Side-chain changes in a minibinder against a bacterial type I restriction enzyme R protein N-terminal domain-containing protein

The target, a bacterial type I restriction enzyme R protein N-terminal domain-containing protein, is modelled with this sequence: MPGQALQWFKTEEQEGKTRVFDPLRRRFVALTPEEEVRQKMLYLLVEHLKVPAGLLAVEYSVKVNGLDKRADAVVFGSDGSPLMIVECKAPSVKLTEDVLEQAVRYHSALRPKYLLLSNGAVMHCFKAEGQVLRPLDHLPDYAEMIG

The starting design is a minibinder of 94 residues: MARSRGEALNPDGRFTAENRALSIALLVAVYVKLGRLREAVRVIIRNPPGGPEAMDYAYDDLEREDPAALAAFLRIYDEVAAEEGVPPFAAFRR

Backbone model:
Amino acid sequence: MPGQALQWFKTEEQEGKTRVFDPLRRRFVALTPEEEVRQKMLYLLVEHLKVPAGLLAVEYSVKVNGLDKRADAVVFGSDGSPLMIVECKAPSVKLTEDVLEQAVRYHSALRPKYLLLSNGAVMHCFKAEGQVLRPLDHLPDYAEMIG
Amino acid sequence: MARSRGEALNPDGRFTAENRALSIALLVAVYVKLGRLREAVRVIIRNPPGGPEAMDYAYDDLEREDPAALAAFLRIYDEVAAEEGVPPFAAFRR
Repeated sequence: MPGQALQWFKTEEQEGKTRVFDPLRRRFVALTPEEEVRQKMLYLLVEHLKVPAGLLAVEYSVKVNGLDKRADAVVFGSDGSPLMIVECKAPSVKLTEDVLEQAVRYHSALRPKYLLLSNGAVMHCFKAEGQVLRPLDHLPDYAEMIG
Repeated sequence: MARSRGEALNPDGRFTAENRALSIALLVAVYVKLGRLREAVRVIIRNPPGGPEAMDYAYDDLEREDPAALAAFLRIYDEVAAEEGVPPFAAFRR
């Protein structure tokens, strides 16, 4: 059993700027409004949804129609397949059609089972059912993602 | 920055009906924008209770801006409704 106790939201001050420790990337990063949302999302995924930390990649490069794109996070199954693509925005950014359109394009190219989007205030989660996404009324935990 | 137990993002893991309705409306708009009208209709049909609201917005927008596109959209609706085993559009609105 993984007995890791990850440290979340550990901060430091350097030259008047706040940095936050990212326990998955194992380094301090600048604490921007978007990074704060990302850290809260990673915390949710690992500690509440029970995603194994080793199966959660942060700022992951994905190819979409031959072009490199970067997902804020990707949850993987033990077989290496993408289960969920995660997109985070700063709270000041509205989750508009443009943001969701990118998630729909990820579905067409990468075929994850789930898409999760948030700006820290609003959250949308979708499950792939064939060629069509379905908006969920709940967040799936890891057991549900793999089931 | 210190975290608070009461400040986790969506700690219950559930979405309000209002939030889910927004998810449905945005997804429908995206599928329409991409020209994927059958997928847009399927989202509407498969997602009560938010689907009817999303349909009302799509209907009003199309009626105002492109009545020929509305006619095509409603035909596609009835085709997909038949595939899904649900009533046609006329039964839905009234």

The site centres on target strands bearing His124, Phe126 and Val132 to Pro135, flanked by an acidic helix (Glu97, Glu101) and a loop containing Asp137. The binder lays its first helix across this surface, supported by the preceding loop and its second helix. All structures are computed, and each gain or loss in binding reflects how a prediction model rates the interface, not a measurement. Below, changed residues belong to the binder and the partners they touch to the target.

The first candidate changes alanine 29 to lysine and alanine 40 to serine. Ala29, in the first helix, rests against target Glu97, while Ala40, in the second, has no stable partner. Predicted affinity is higher, and this design becomes the current lead. The binder shifts, and Lys29 forms a salt bridge with Glu97 despite lying near target Lys94. That pairing may help, but its effect cannot be separated from that of Ser40, which makes no lasting contact.

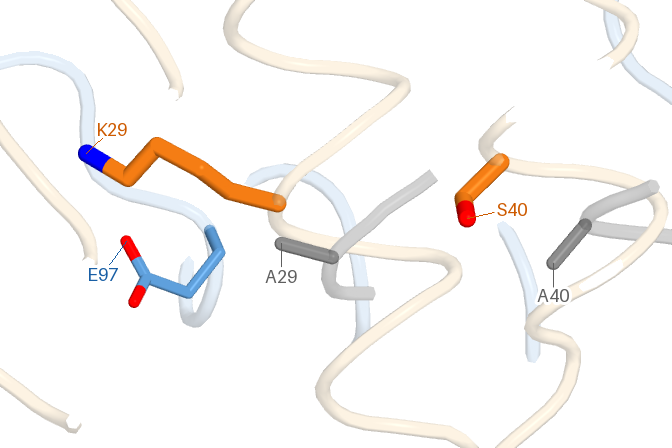
Alanine 29 to lysine and alanine 40 to serine with target Glu97, showing old side chains in gray, new ones in orange and target residues in blue. Dashes in these pictures mark polar contacts in a single prediction; some don't hold up in repeat predictions, and the text doesn't count them.

The next candidate changes asparagine 47 to aspartate, at a loop position touching target Pro135. The change is predicted to be beneficial and is carried forward. Asp47 lies against target Arg134 and forms a salt bridge with it, so charge complementarity is the likely reason. The gain comes even though binder Lys29 loses its bridge.

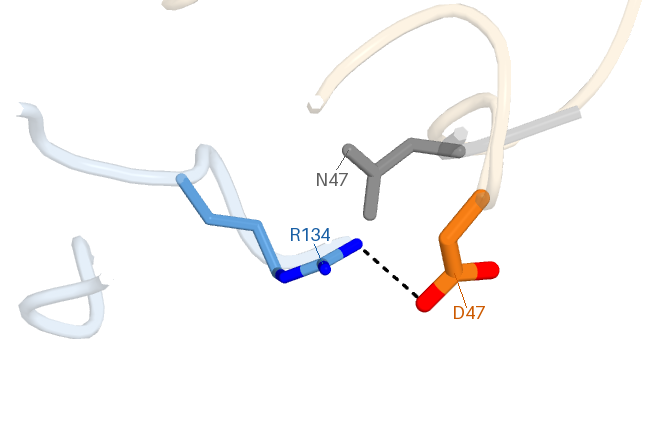
Asparagine 47 to aspartate beside target Arg134, with the old binder superimposed on the new pose.

In the second helix, Glu39 touches target Gln131 and Val132 and hydrogen bonds to the Gln131 backbone. Changing glutamate 39 to valine is expected to reduce affinity, so the glutamate stays. Valine retains only the Val132 contact, suggesting that a short, nonpolar side chain is a poor substitute for a long, acidic one here.

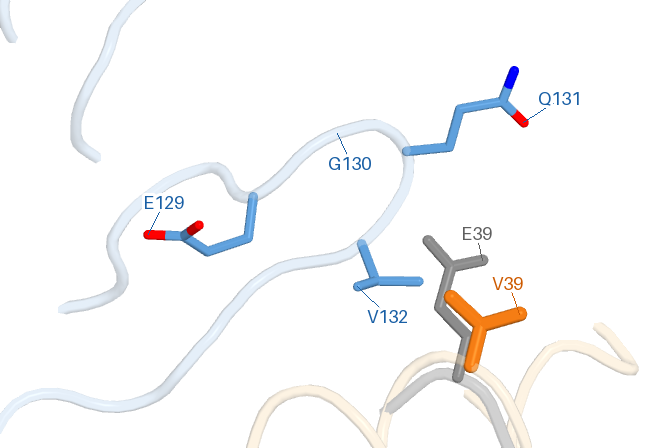
Glutamate 39 to valine, with target Glu129 through Val132.

Leucine 34 to phenylalanine enlarges a first-helix residue that only grazes target Glu101. The change is predicted to be neutral and is not kept. The ring does settle against Glu101, but an aromatic surface probably gains little from a charged neighbour.

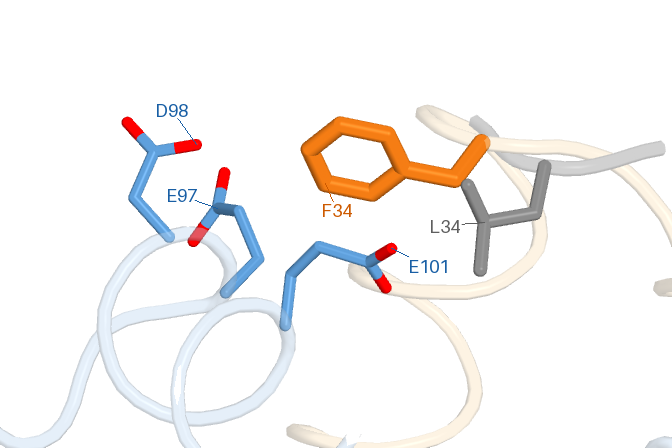
Leucine 34 to phenylalanine, with target Glu97, Asp98 and Glu101.

Another candidate combines arginine 20 to glutamine with glutamate 65 to methionine. Arg20, in the first helix, leans on target Asp137, and Glu65, in the third, forms a salt bridge with target Lys94. Predicted affinity is about the same, and the current lead stands. Gln20 adds a hydrogen bond to the Leu136 backbone and binder Lys29 regains its bridge, which may offset the loss of the Lys94 pairing.

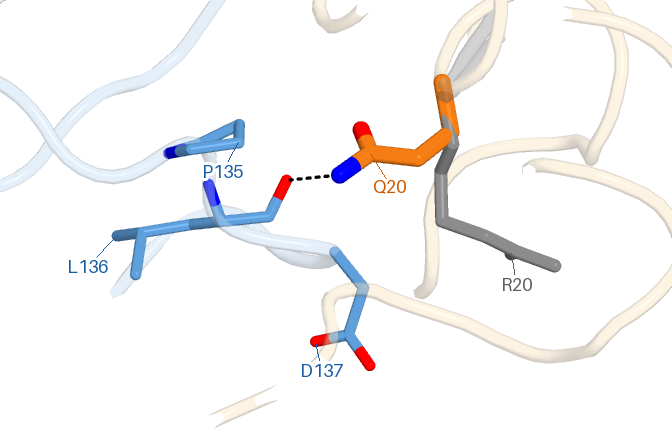
Arginine 20 to glutamine, with target Pro135, Leu136 and Asp137.

In the opening loop, alanine 8 to valine alters a residue that touches target Met123. This is predicted to be harmless but brings no advantage, and is set aside. Val8 also reaches Val122 while binder Leu9 loses Met123, so one nonpolar contact seems to be traded for another.

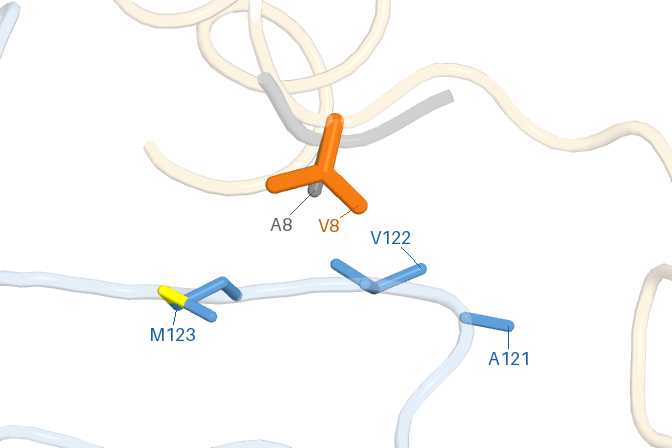
Alanine 8 to valine, with target Ala121, Val122 and Met123.

Phenylalanine 15 to isoleucine is paired with valine 43 to asparagine. From the opening loop, Phe15 nestles among target Met123, Cys125 and Leu136 to Leu139; from the second helix, Val43 meets Glu129, Val132 and Arg134. Predicted affinity is far lower, and both changes are dropped. Ile15 keeps the backbone hydrogen bond to Asp137 but touches only Asp137 and His138, while Asn43 scarcely reaches its partners. Lost hydrophobic packing is the likely cause, though either position could dominate.

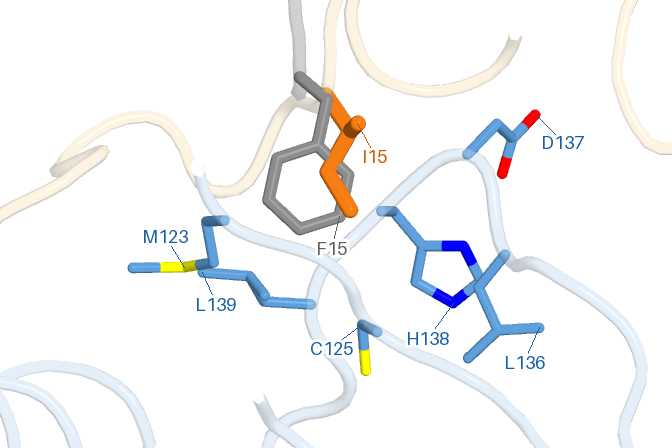
Phenylalanine 15 to isoleucine, with target Met123, Cys125 and Leu136 through Leu139.

Glutamate 39 to histidine replaces the side chain that engages target Gln131 and Val132. It is predicted to be strongly deleterious and is discarded. The binder can no longer be placed reliably on the target, so there are no new contacts to interpret. A rigid ring lacking negative charge may simply suit this position badly.

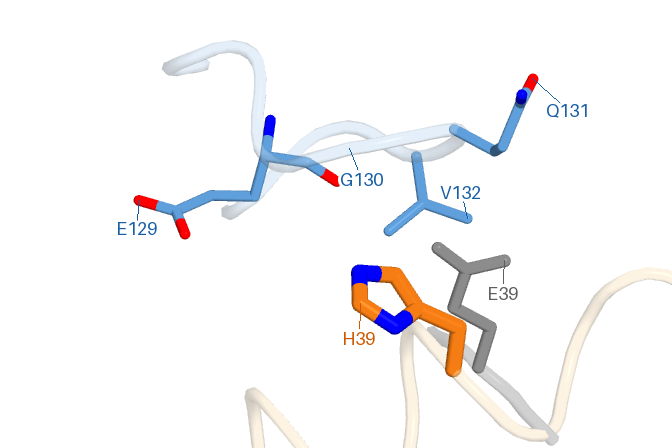
Glutamate 39 to histidine near target Glu129 through Val132, with the variant superimposed on the earlier pose.

The next changes are glycine 13 to alanine and arginine 20 to glycine. Gly13, in the opening loop, brushes target His138 and Leu139, and Arg20 contacts Asp137. The pair is predicted to be harmful and is not retained. Neither new residue holds a steady contact. Glycine may destabilise the first helix, or alanine may strain the loop, and this candidate cannot distinguish the two.

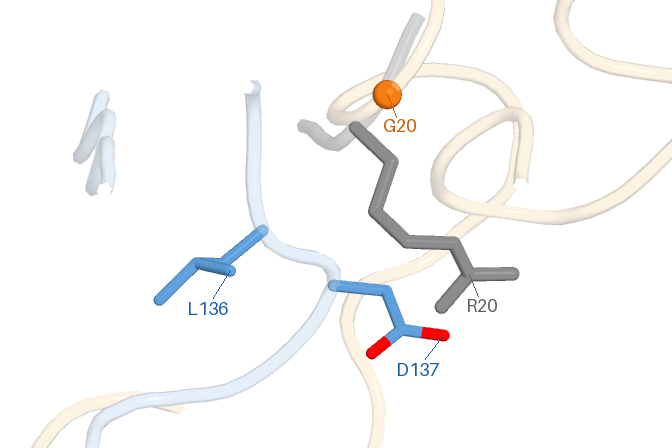
Arginine 20 to glycine, with target Leu136 and Asp137.

Leucine 27 to tryptophan comes with arginine 36 to tyrosine. Leu27, in the first helix, sits against target Phe126, Leu133 and Pro135, and Arg36, in the second, against Gln131 and Val132. Affinity is expected to change little, leaving the current lead in place. Trp27 keeps Phe126 and Pro135 and hydrogen bonds to the Leu133 backbone, whereas Tyr36 only skims Val132. Gains and losses may cancel.

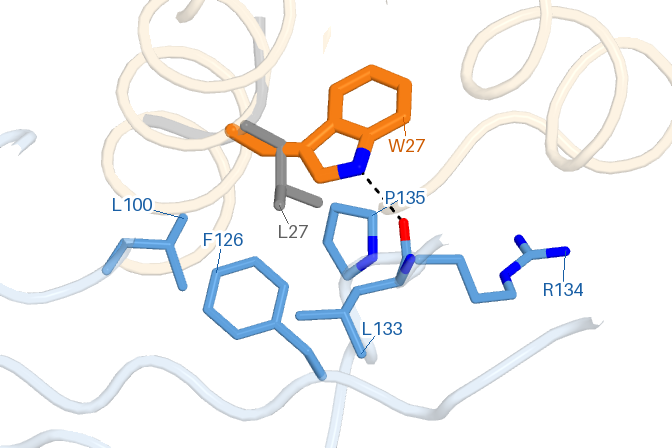
Leucine 27 to tryptophan, with target Leu100, Phe126 and Leu133 through Pro135.

Glutamate 39 to isoleucine revisits the residue that touches target Val132 and bonds to the Gln131 backbone. Predicted affinity is lower, and the change is rejected. Like valine, isoleucine contacts Val132 alone, so extra hydrophobic bulk apparently cannot replace the carboxylate.

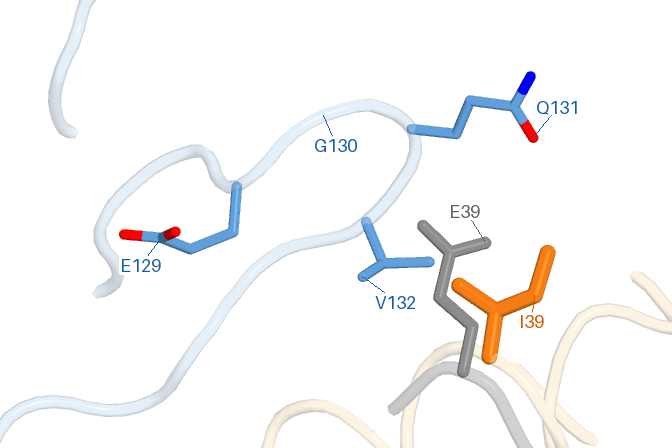
Glutamate 39 to isoleucine, with target Glu129 through Val132.

Arginine 20 to glutamine is then made alone, at the position resting on target Asp137. It is predicted to be neutral and is not adopted. Gln20 exchanges that contact for a hydrogen bond to the Leu136 backbone, which suggests that a positive charge is dispensable here despite the nearby aspartate.

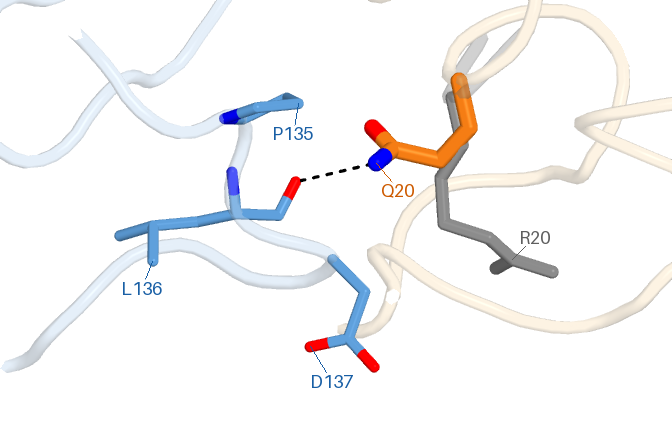
Arginine 20 to glutamine, beside target Pro135 through Asp137.

Valine 43 to histidine alters the second-helix contact with target Glu129, Val132 and Arg134. The change is expected to reduce affinity, so valine remains. His43 touches the same residues, and the contacts therefore do not explain the result. A compact, nonpolar side chain may just fit more comfortably.

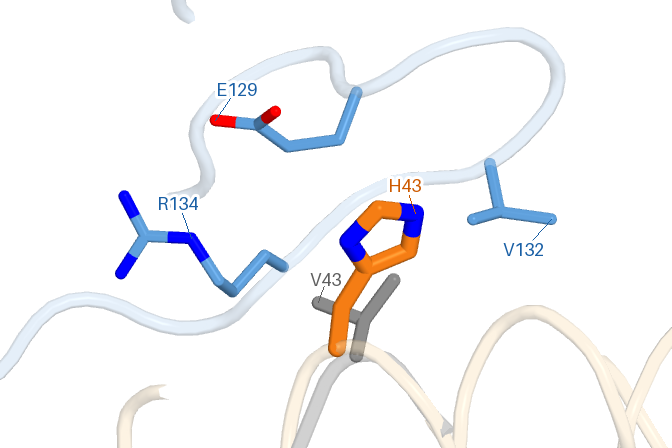
Valine 43 to histidine, with target Glu129, Val132 and Arg134.

A further candidate changes leucine 22 to lysine and glutamate 39 to tyrosine. Leu22, in the first helix, touches target Val122, while Glu39 engages Gln131 and Val132. Together the changes are predicted to be deleterious, and neither is kept. Lys22 still meets Val122, but Tyr39 loses Gln131 and binder Glu65 loses its salt bridge. This agrees with a preference for glutamate at position 39, although the lysine may contribute.

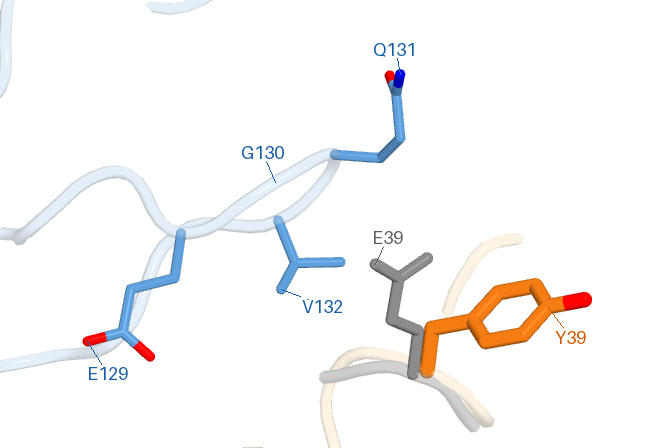
Glutamate 39 to tyrosine, with target Glu129 through Val132.

Arginine 20 to isoleucine and leucine 34 to arginine both fall in the first helix, where Arg20 contacts target Asp137 and Leu34 lightly touches Glu101. The pair is expected to enhance affinity and becomes the current lead. Both new residues make much the same contacts as the old, and elsewhere binder Val30 gains Glu101 while binder Lys33 loses its bridge to Asp98, leaving no clear explanation. Arg34 might favor the acidic target helix through longer-range attraction, but neither change is tested alone.

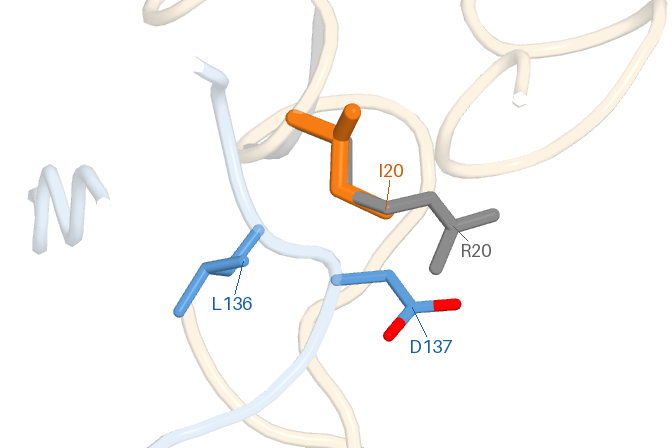
Arginine 20 to isoleucine, with target Leu136 and Asp137.

Proline 49 to methionine and glycine 50 to aspartate lie in the loop after the second helix. Pro49 rests on target Pro135, and Gly50 just reaches Asp137. Predicted affinity is essentially unchanged, and the pair is left out. Met49 extends to Asp137, and Asp50 makes a backbone hydrogen bond with that residue, but repulsion between the aspartates may cancel the benefit.

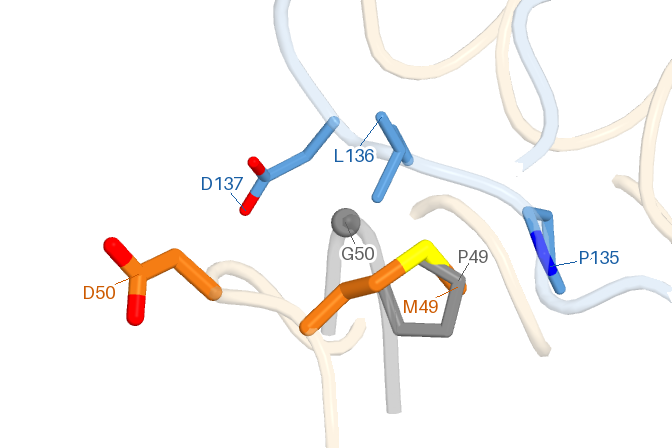
Proline 49 to methionine and glycine 50 to aspartate, with target Pro135 through Asp137.

In the opening loop, glutamate 7 to glutamine accompanies arginine 14 to proline. Glu7 grazes target Ala121, and Arg14 forms a salt bridge with Asp137. The combination is predicted to be harmful, so the current lead is retained. The binder shifts, bringing Pro14 against Met123 and Gln7 close to His138 and Leu139. Both the salt bridge and the backbone hydrogen bond between binder Phe15 and Asp137 disappear, plausibly weakening the loop's hold.

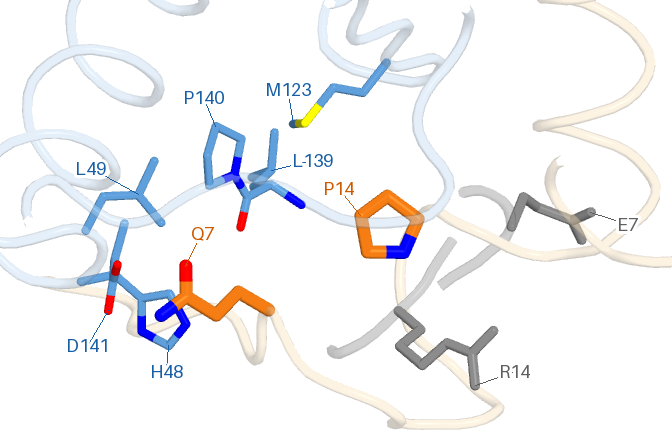
Glutamate 7 to glutamine and arginine 14 to proline near target His48, Met123 and Leu139, with the old binder superimposed on the new pose.

Valine 30 to threonine is combined with tyrosine 31 to methionine in the first helix. Val30 touches target Glu97, Leu100 and Glu101, while Tyr31 meets Val132 and hydrogen bonds to the Leu133 backbone. The changes are predicted to be neutral and are not carried forward. Thr30 keeps only Leu100, and Met31 lies against Leu133, perhaps compensating through nonpolar contact. Binder Glu39 also loses its hydrogen bond, so that bond alone is unlikely to explain the preference for glutamate.

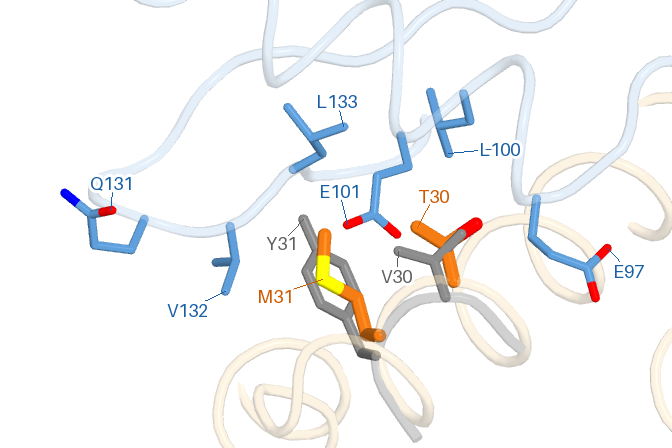
Valine 30 to threonine and tyrosine 31 to methionine, with target Glu97, Leu100, Glu101 and Gln131 through Leu133.

The best design overall carries Ile20, Lys29, Arg34, Ser40 and Asp47. Its interface is modelled with confidence, and its predicted affinity is far higher than that of the starting design.

Its sequence is: MARSRGEALNPDGRFTAENIALSIALLVKVYVKRGRLRESVRVIIRDPPGGPEAMDYAYDDLEREDPAALAAFLRIYDEVAAEEGVPPFAAFRR

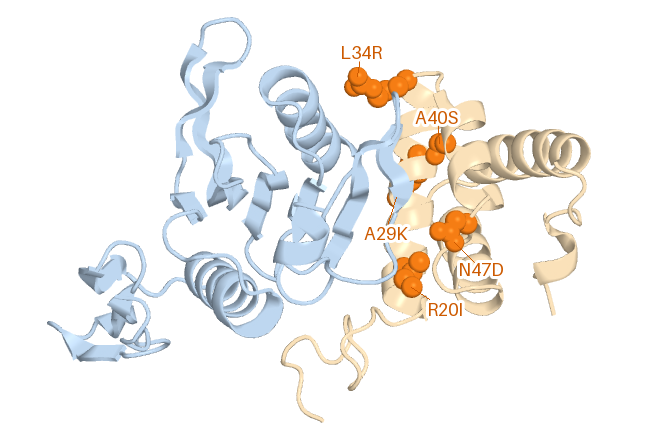
The final complex, with the target in pale blue, the binder in pale orange and side chains that differ from the start as orange spheres.

The predictions favor a binder with a largely nonpolar centre and complementary charges around it. Binder Phe15 covers the target patch around Met123, Cys125 and Leu139, while Leu26, Leu27 and Val30 span target Leu100, His124, Phe126 and Pro135. Polar Asn19 and Ser23 add hydrogen bonds, though neither is varied. At the edges, the favored binder has an aspartate at 47 facing target Arg134, a glutamate at 39 beside target Gln131 and a compact valine at 43. Basic residues at 14, 29 and 34 lie near target acids, but the evidence for these, as for Phe15 and Ile20, comes from paired changes.

The predictions argue against nonpolar or aromatic replacements at binder position 39, histidine at 43, and combinations that remove the Phe15 ring, put proline at 14 or put glycine at 20. Positions 8, 27, 30, 31, 36, 49 and 50 tolerate the alternatives tried, but added bulk or a new hydrogen bond there brings no clear gain in predicted affinity.